The target was an MmcQ/YjbR family DNA-binding protein from Cytophagales, or possibly one domain of it. Its site was a mostly helical surface, where charged and hydrophobic side chains lay side by side, and the binder was a nanobody.

Target sequence: MSSLHDFKSLALSLDGAKEQIHHDKIAFTYRSKIFATLNEKESRSTLKFLPEEQGMLCKVHPTAIFPVPNKWGTYGWTHVLYQEIKPEILLELLKTAYLSVRPNYSFPEE

Starting nanobody: QVQLVESGGGLVQAGGSLRLSCAASGFPSSTYPMAWFRRAPGKEREFVAAIGRLDLFKYYTDSVKGRFTISRDHAKNTVSLQMNSLRPEDTAVYYCARMSNSRDPDDPEGYDYWGQGTRVTVSA

Predicted structure:
């Protein structure tokens, strides 16, 4: 399952991704657009998905992936309990969130 | 202009297999989540399977789990549905659709473009 270190490493592996402090959380950005935040105290992350993709992803892993329970959830912001997710799956979730702020990007093969 | 064209339907005996294809034009199929729906005679359109923008994320209705596989061919710009162990109750017109603003992949109102459908008939 994924550790805090795994989360940070995977998020920062995405091309042009930057880490910054945002209030009491760590934010991961592409060109100043946040695609993920990390709450270290609660061992919980929040990823931005397109609304049309959020519903499907929540059904894939309903106990670990669920919408933020307010208006931000309706915009695609989604809680992810990364400690319940294998690193391979977590990377794909992070890539999906990254595409929400960098559309039409093509990930390198492998 | 966006267009989705299904193919690969036909008549098959129960226990058989078919592979449906959905050719997308006017957009790269990998830039949207895509889905298959079906409509049996006398019934409403129902969700079958969806694939995310990244191919790893797939979701199936319970009745087809383990029998159907959704996949994407990026080079051909197609989304496919491999249907194995077919049953007479799988008889339907199968539609390809592009997901847009859906909170629930099961809801056909969350899809903005649809193909014309391809007919699958499974005989006993």
């Amino acid at each position: 399952m994924s550790s805090l270190h795994d989360f940070k490493s995977l998020a920062l592996s995405l091309d042009g991704a930057k880490e910054q402090i945002h209030h009491d959380k760590i934010a991961f950005t592409y060109r100043s657009k946040i695609f993920a935040t990390l709450n270290e105290k609660e061992s919980r992350s929040t990823l931005k998905f397109l609304p049309e993709e959020q519903g499907m992803l929540c059904k894939v892993h309903p106990t670990a992936i669920f919408p933020v329970p307010n208006k931000w959830g309706t915009y695609g912001w989604t809680h992810v309990l990364y400690q319940e997710i294998k690193p391979e799956i977590l990377l794909e979730l992070l890539k999906t969130a990254y595409l929400s702020v960098r559309p039409n990007y093509s990930f390198p093969e492998e | 202009q966006v267009q989705l064209v299904e193919s690969g339907g036909g008549l098959v005996q129960a226990g058989g297999s078919l592979r449906l294809s959905c050719a997308a034009s006017g957009f790269p199929s990998s830039t949207y989540p895509m889905a298959w729906f079906r409509r049996a005679p006398g019934k409403e359109r129902e969700f079958v399977a969806a694939i995310g923008r990244l191919d790893l994320f797939k979701y199936y209705t319970d009745s087809v789990k383990g029998r159907f596989t959704i996949s994407r061919d990026h080079a051909k710009n197609t989304v496919s549905l491999q249907m194995n162990s077919l049953r007479p109750e799988d008889t339907a017109v199968y539609y390809c659709a592009r997901m847009s603003n859906s909170r629930d992949p099961d809801d056909p109102e969350g899809y903005d473009y649809w193909g014309q459908g391809t007919r699958v008939t499974v005989s006993a």

Every structure and binding outcome described here was computed, and none was measured. Residues are numbered sequentially along each chain, not by an antibody scheme.

At the start, the binder's CDR2 lay against target helix residues including Glu53, Leu57, Glu92 and Leu99. CDR3 reached the target's Glu52, Met56, Lys59 and Thr74, while CDR1 added a contact with target Glu53. This design was the first running best.

The first mutant combined G52M in CDR2 with R103L in CDR3. Binder Gly52 had only grazed target Glu53 and Met56, while Arg103 had rested on target Thr74 and hydrogen-bonded to its backbone. The mutant's predicted affinity, compared with that of the running best, was about the same, and neither swap was kept. Met52 packed against target Glu53, Met56 and Leu57, whereas Leu103 merely brushed target Pro51. Added packing may have offset the lost hydrogen bond.

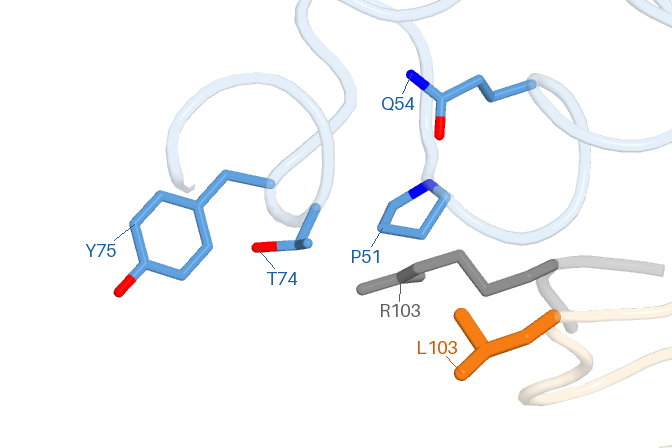
R103L near target Pro51, Gln54, Thr74 and Tyr75, with the old side chain gray, the new one orange and target residues blue. Throughout, dashed lines are the polar contacts of just the one model drawn; some don't hold up in repeat predictions, and the text doesn't count them.

Next came P33N in CDR1, where the proline had sat against target Glu53. It hurt predicted binding and was dropped. No reliable pose emerged, so the asparagine's contacts were unknown. A small polar amide may have been a poor substitute for the nonpolar surface of the ring.

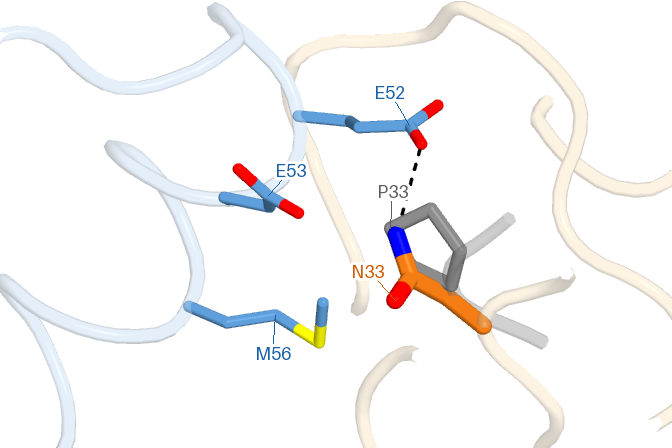
P33N beside target Glu52, Glu53 and Met56.

R53Y and F57Y put two tyrosines into CDR2. Binder Arg53 had formed a salt bridge and a backbone hydrogen bond with target Glu53, bonded to the backbone of target Thr96, and touched target Leu50 and Leu99. Binder Phe57 had lain against target Leu57, Glu92 and Leu93. The pair rendered the binder far less potent in the prediction and was discarded. The complex could not be modelled with confidence. Pushing a hydroxyl in among leucines could have been costly, as could losing the arginine's bonds, but the two effects were not separated.

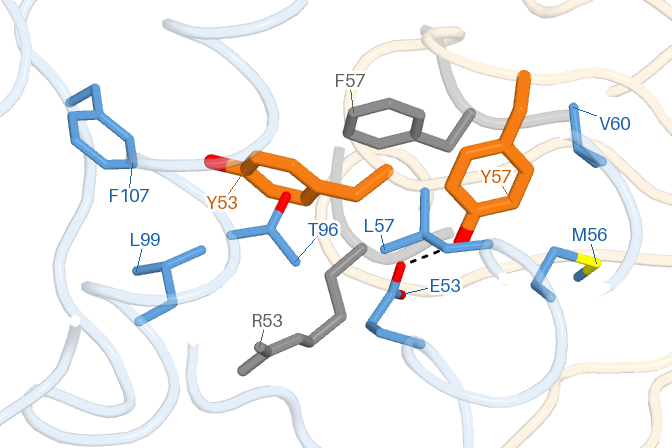
R53Y and F57Y among target Glu53, Leu57, Thr96 and Leu99.

Another mutant paired L54F with F57Y. Binder Leu54 had touched target Glu92, Lys95, Thr96, Leu99 and Phe107, near the leucine patch occupied by Phe57. Next to the running best, this mutant was predicted to bind worse, and it was set aside. Its placement was too uncertain to yield contacts. Both swaps added bulk, so crowding against the helices was one possible cause.

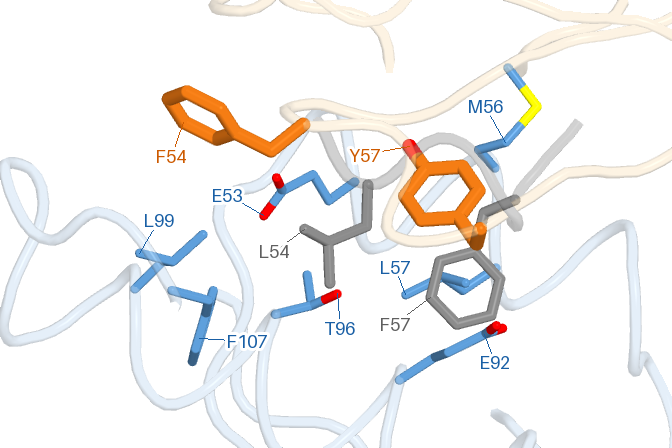
L54F and F57Y with target Leu57, Glu92, Leu99 and Phe107.

R103Y alone replaced the binder arginine that had bonded to the backbone of target Thr74. The computed consequence was greatly weakened binding, so the starting design stayed. There was no trustworthy pose to inspect. Arginine carries hydrogen-bond donors at the end of a flexible chain, and a rigid ring probably could not reach the backbone in the same way.

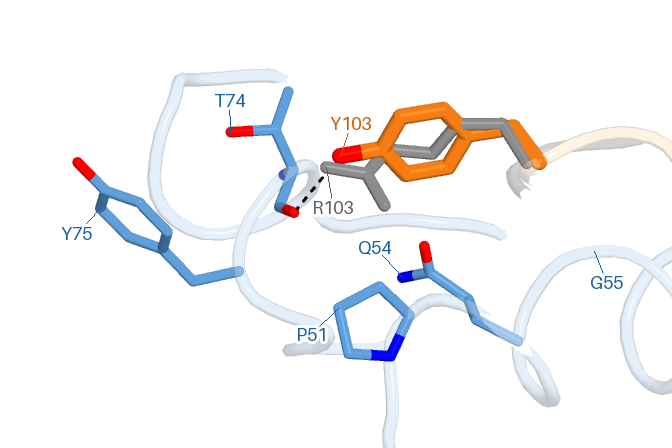
R103Y near target Pro51, Gln54, Gly55 and Thr74.

R53H shortened the binder side chain that had spanned target Leu50, Glu53, Thr96 and Leu99. Seemingly, its modelled affinity was about the same as that of the running best, and it was not adopted. His53 kept the backbone hydrogen bond to target Glu53 and made another hydrogen bond in place of the salt bridge. The arginine's other contacts disappeared, as did binder Pro33's contact with that glutamate. This suggested that the salt bridge was replaceable.

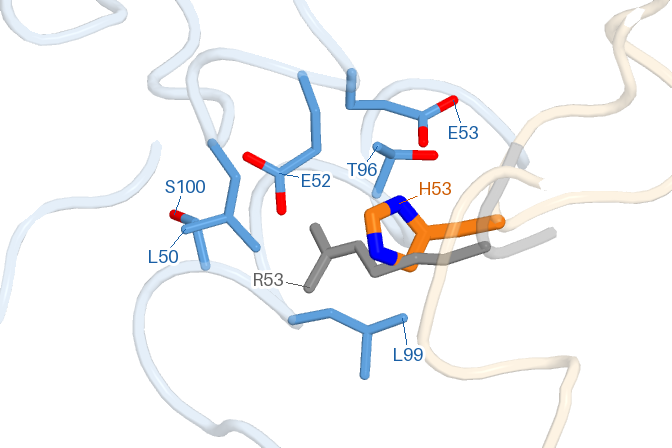
R53H with target Leu50, Glu53, Thr96 and Leu99.

Then came L54S, which put a small polar residue where the binder's leucine had met target Glu92, Lys95, Thr96, Leu99 and Phe107. It helped predicted binding and became the running best. Ser54 hydrogen-bonded to target Glu92, while the leucine's packing was gone and binder Arg53 let go of target Thr96 and Leu99. A hydroxyl likely suited the neighboring carboxylate better than a hydrocarbon had, enough to outweigh the lost contacts.

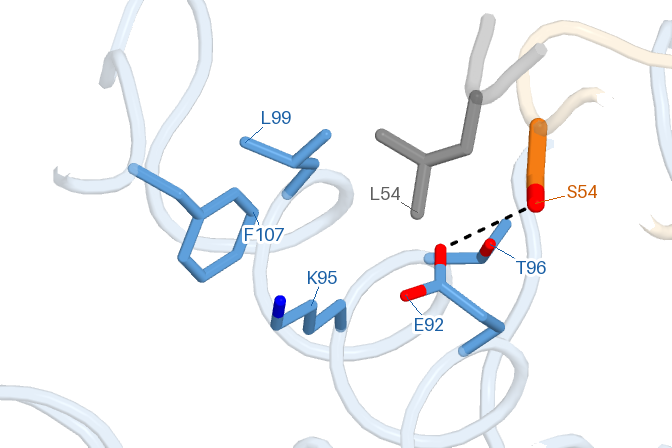
L54S facing target Glu92, Lys95, Thr96, Leu99 and Phe107.

On the Ser54 background, D104M changed a CDR3 aspartate that had only skimmed target Lys59. The swap rendered the binder far less potent in the model and was rejected. No dependable pose was found, and so faint an original contact did not explain the loss. The aspartate may have helped shape the loop or complemented the lysine's charge from a distance.

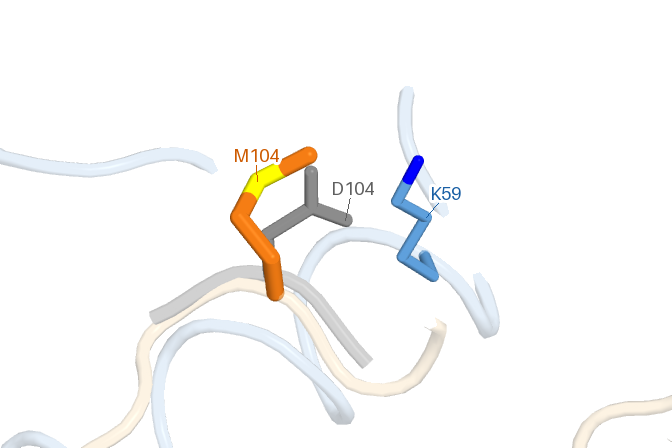
D104M beside target Lys59.

M99L and R103I were made together in CDR3. In the running best, binder Met99 had leaned on target Met56, and Arg103 had bonded to the backbone of target Thr74. Next to that design, the mutant was expected to bind worse, and it was not kept. Leu99 lay against target Glu52, and Ile103 hardly reached target Pro51 and Gly55. Binder Asp106 gained a salt bridge with target Lys59. The missing backbone bond was a plausible cause, though M99L may have contributed.

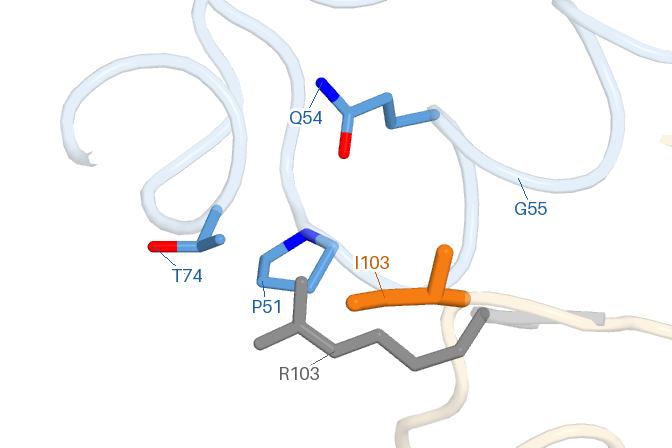
R103I near target Pro51, Gln54, Gly55 and Thr74.

F57Y was then combined with S102D. Binder Phe57 had contacted target Leu57, Glu92 and Leu93, and Ser102 had lightly touched target Pro51, Glu52, Gly55 and Met56. The predicted consequence was much weaker binding, and both swaps were dropped. The pose was unresolved. An aspartate near target Glu52 could have been repelled, and the tyrosine's hydroxyl was again a suspect.

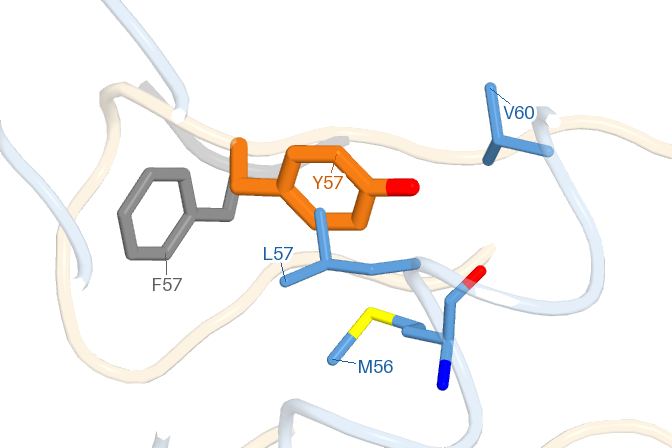
F57Y near target Met56, Leu57 and Val60, with the old binder laid onto the new pose.

R103Y was tried on the Ser54 background too, where the arginine had still bonded to the backbone of target Thr74. Its computed affinity, compared with that of the running best, was far lower, so the arginine stayed. Tyr103 settled against target Pro51 without that bond. Binder Pro33 and Met99 gained contact with target Glu52, and Arg53 with target Leu99, but this packing apparently could not make up for the arginine.

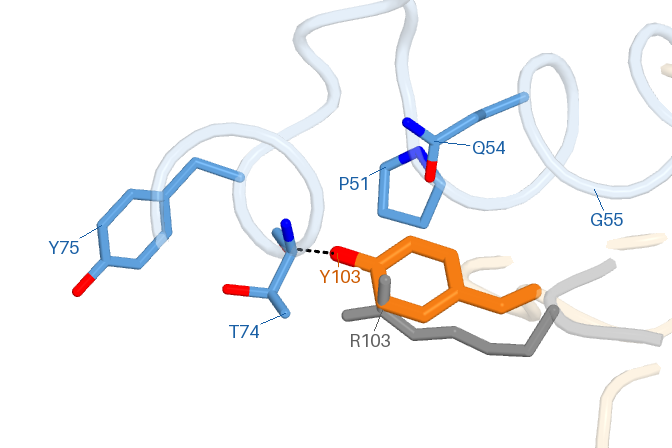
R103Y with target Pro51, Gln54, Thr74 and Tyr75.

The following mutant carried L56M and Y59V in CDR2. Binder Leu56 had rested on target Ile89 and Glu92, and Tyr59 on target Lys59. The pair did not appreciably change predicted binding and was left behind. The new methionine kept the leucine's partners, Val59 touched target Met56, Lys59 and Val60, and binder Asp106 formed a salt bridge with that lysine. Both positions seemed to accept another side chain able to pack there.

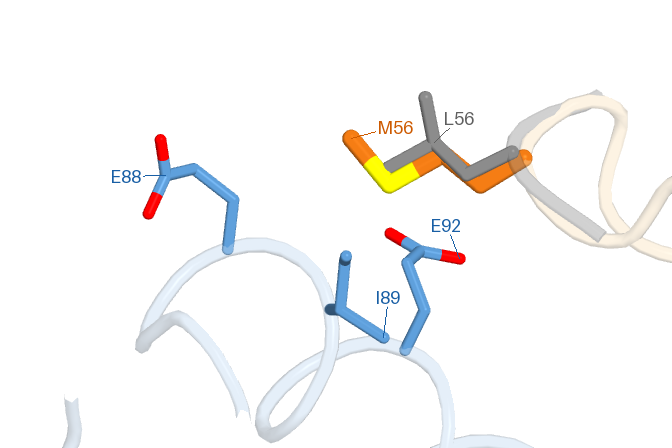
L56M beside target Glu88, Ile89 and Glu92.

R103P placed a proline where the binder's arginine had reached the backbone of target Thr74. It rendered the binder less potent in the prediction and was not retained. Pro103 only brushed target Pro51 and Gly55, although binder Met99 picked up target Glu52 and Asp106 paired with target Lys59. Proline cannot donate a hydrogen bond and restricts the loop's backbone, and either property could have mattered.

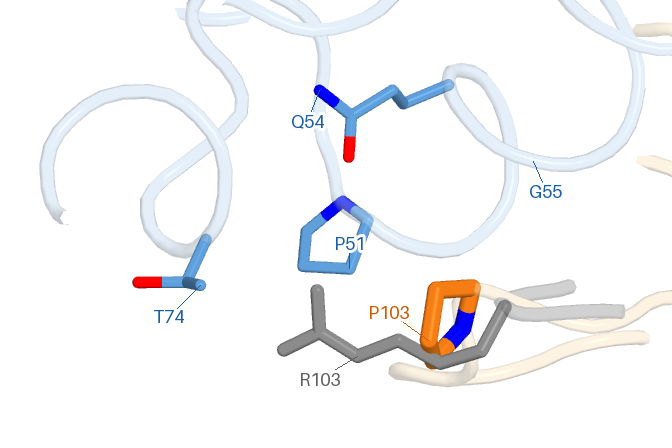
R103P near target Pro51, Gln54, Gly55 and Thr74.

R53W came together with D106E. In the running best, binder Arg53 had packed and formed a salt bridge with target Glu53, while Asp106 had scarcely met target Lys59. Next to that design, the mutant was predicted to bind better, and it became the running best with both swaps. Trp53 made a backbone hydrogen bond to target Glu53 and spread across target Lys95, Leu99 and Phe107, a surface once covered by binder Leu54. Binder Pro33 and Met99 also gained contact with target Glu52. Because Glu106 remained marginal, the indole's packing was the likelier source of the gain, though neither swap was tested alone.

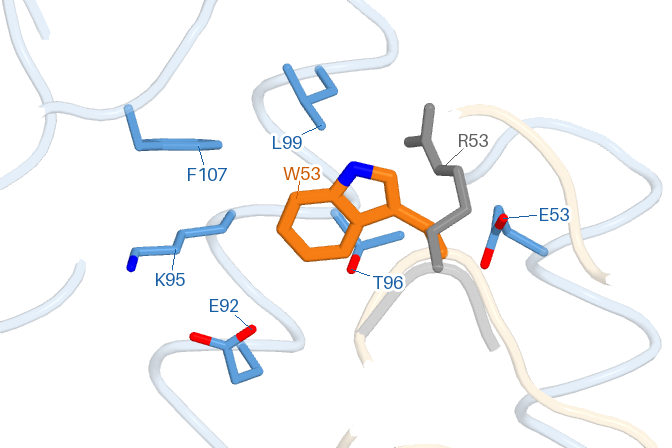
R53W among target Glu53, Lys95, Leu99 and Phe107.

L56A and R103P were applied to this new background. Binder Leu56 had lain on target Ile89 and Glu92. Arg103 had by now touched target Pro51 and Thr74, and hydrogen-bonded to target Gln54 as well as the Thr74 backbone. The modelled consequence was sharply weakened binding, and the mutant was discarded. Ala56 only grazed the leucine's partners, and Pro103 only grazed target Pro51 and Gly55. Binder Trp53 gained target Thr96, but thinning two separate parts of the interface probably outweighed that.

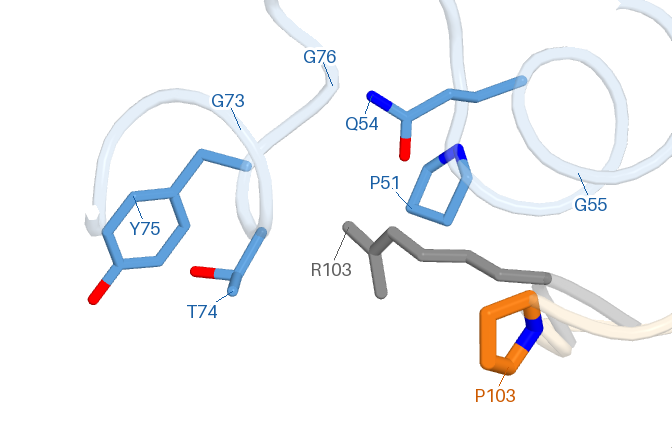
R103P with target Pro51, Gln54, Gly55, Thr74 and their neighbors.

P33M returned to CDR1, where the proline had been touching target Glu52 and Glu53. Seemingly, the predicted affinity was about the same as that of the running best, and the swap was not carried forward. Met33 reached target Glu52 and Met56 but left Glu53. Binder Ala50 lost its contact with target Met56, while Phe57 gained target Ile89. The result looked like an even exchange of contacts.

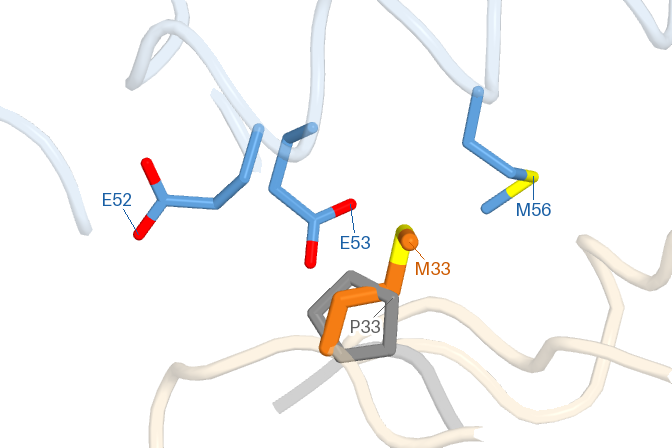
P33M beside target Glu52, Glu53 and Met56.

P33I replaced the same proline, which had lain against target Glu52 and Glu53, with a branched side chain. It helped predicted binding and became the running best. Ile33 kept both glutamates and added target Met56. Binder Phe57 also gained target Ile89, and Arg103 gained target Gly55. A compact nonpolar residue probably fitted between the methionine and the glutamates' carbon stems better than polar asparagine or the longer methionine had.

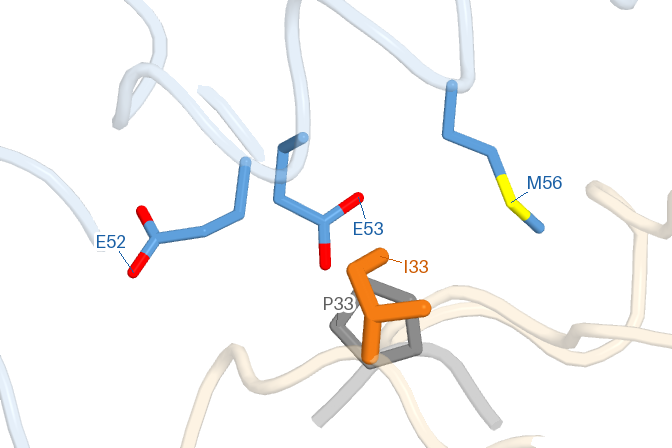
P33I beside target Glu52, Glu53 and Met56.

P28A changed a CDR1 proline that had been in faint contact with target Asn104. Next to the running best, the mutant was predicted to bind about equally well, and the proline was retained. Ala28 had no persistent contact with the target, which suggested that this position lay outside the working interface.

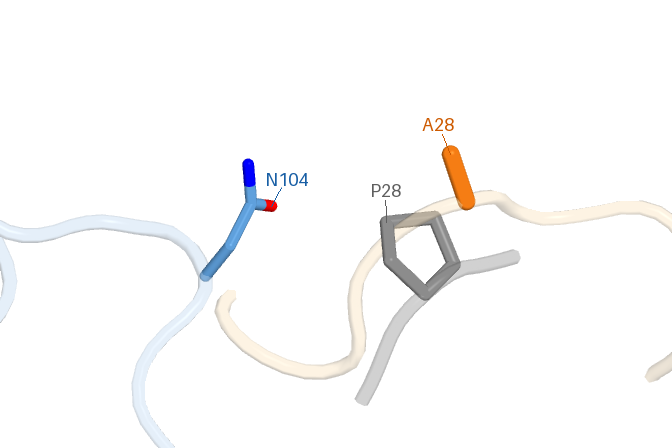
P28A near target Asn104.

The overall best design carried P33I, R53W, L54S and D106E. It was predicted to bind far better than the starting nanobody, and its interface was modelled with confidence.

Final sequence: QVQLVESGGGLVQAGGSLRLSCAASGFPSSTYIMAWFRRAPGKEREFVAAIGWSDLFKYYTDSVKGRFTISRDHAKNTVSLQMNSLRPEDTAVYYCARMSNSRDPEDPEGYDYWGQGTRVTVSA

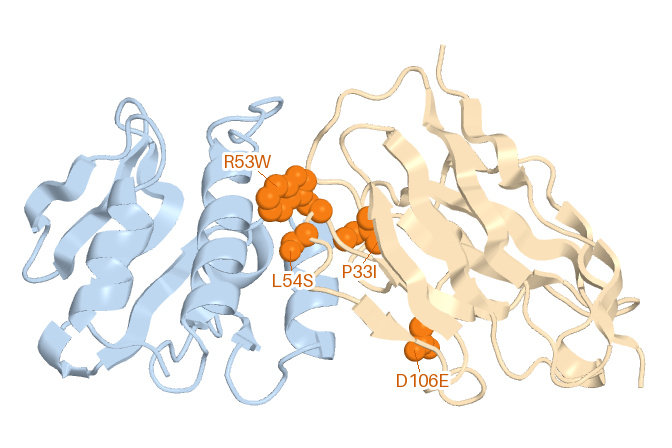
The whole final complex, with the target pale blue, the binder pale orange and the side chains that differ from the start as orange spheres.

Taken together, the predictions favored an interface carried by binder positions 33, 53, 54, 57 and 103. Position 33 did best with a branched hydrophobic residue against target Glu52, Glu53 and Met56. Position 54 favored a small hydrogen-bond donor for target Glu92. Beside it, tryptophan at 53, introduced along with D106E, covered target Lys95, Leu99 and Phe107. Phenylalanine at 57 sat on target Leu57, Ile89 and Leu93, supported by leucine or methionine at binder position 56. At 103, no replacement improved on arginine, which bonded to target Gln54 and the Thr74 backbone.

The predictions disfavored asparagine at binder position 33, tyrosine or proline at 103, and methionine in place of binder Asp104, despite that residue's slight contact. Every mutant containing F57Y also lost predicted binding, although that swap was never isolated. Shrinking binder Leu56 to alanine and placing an acid at binder position 102 warranted the same qualified caution.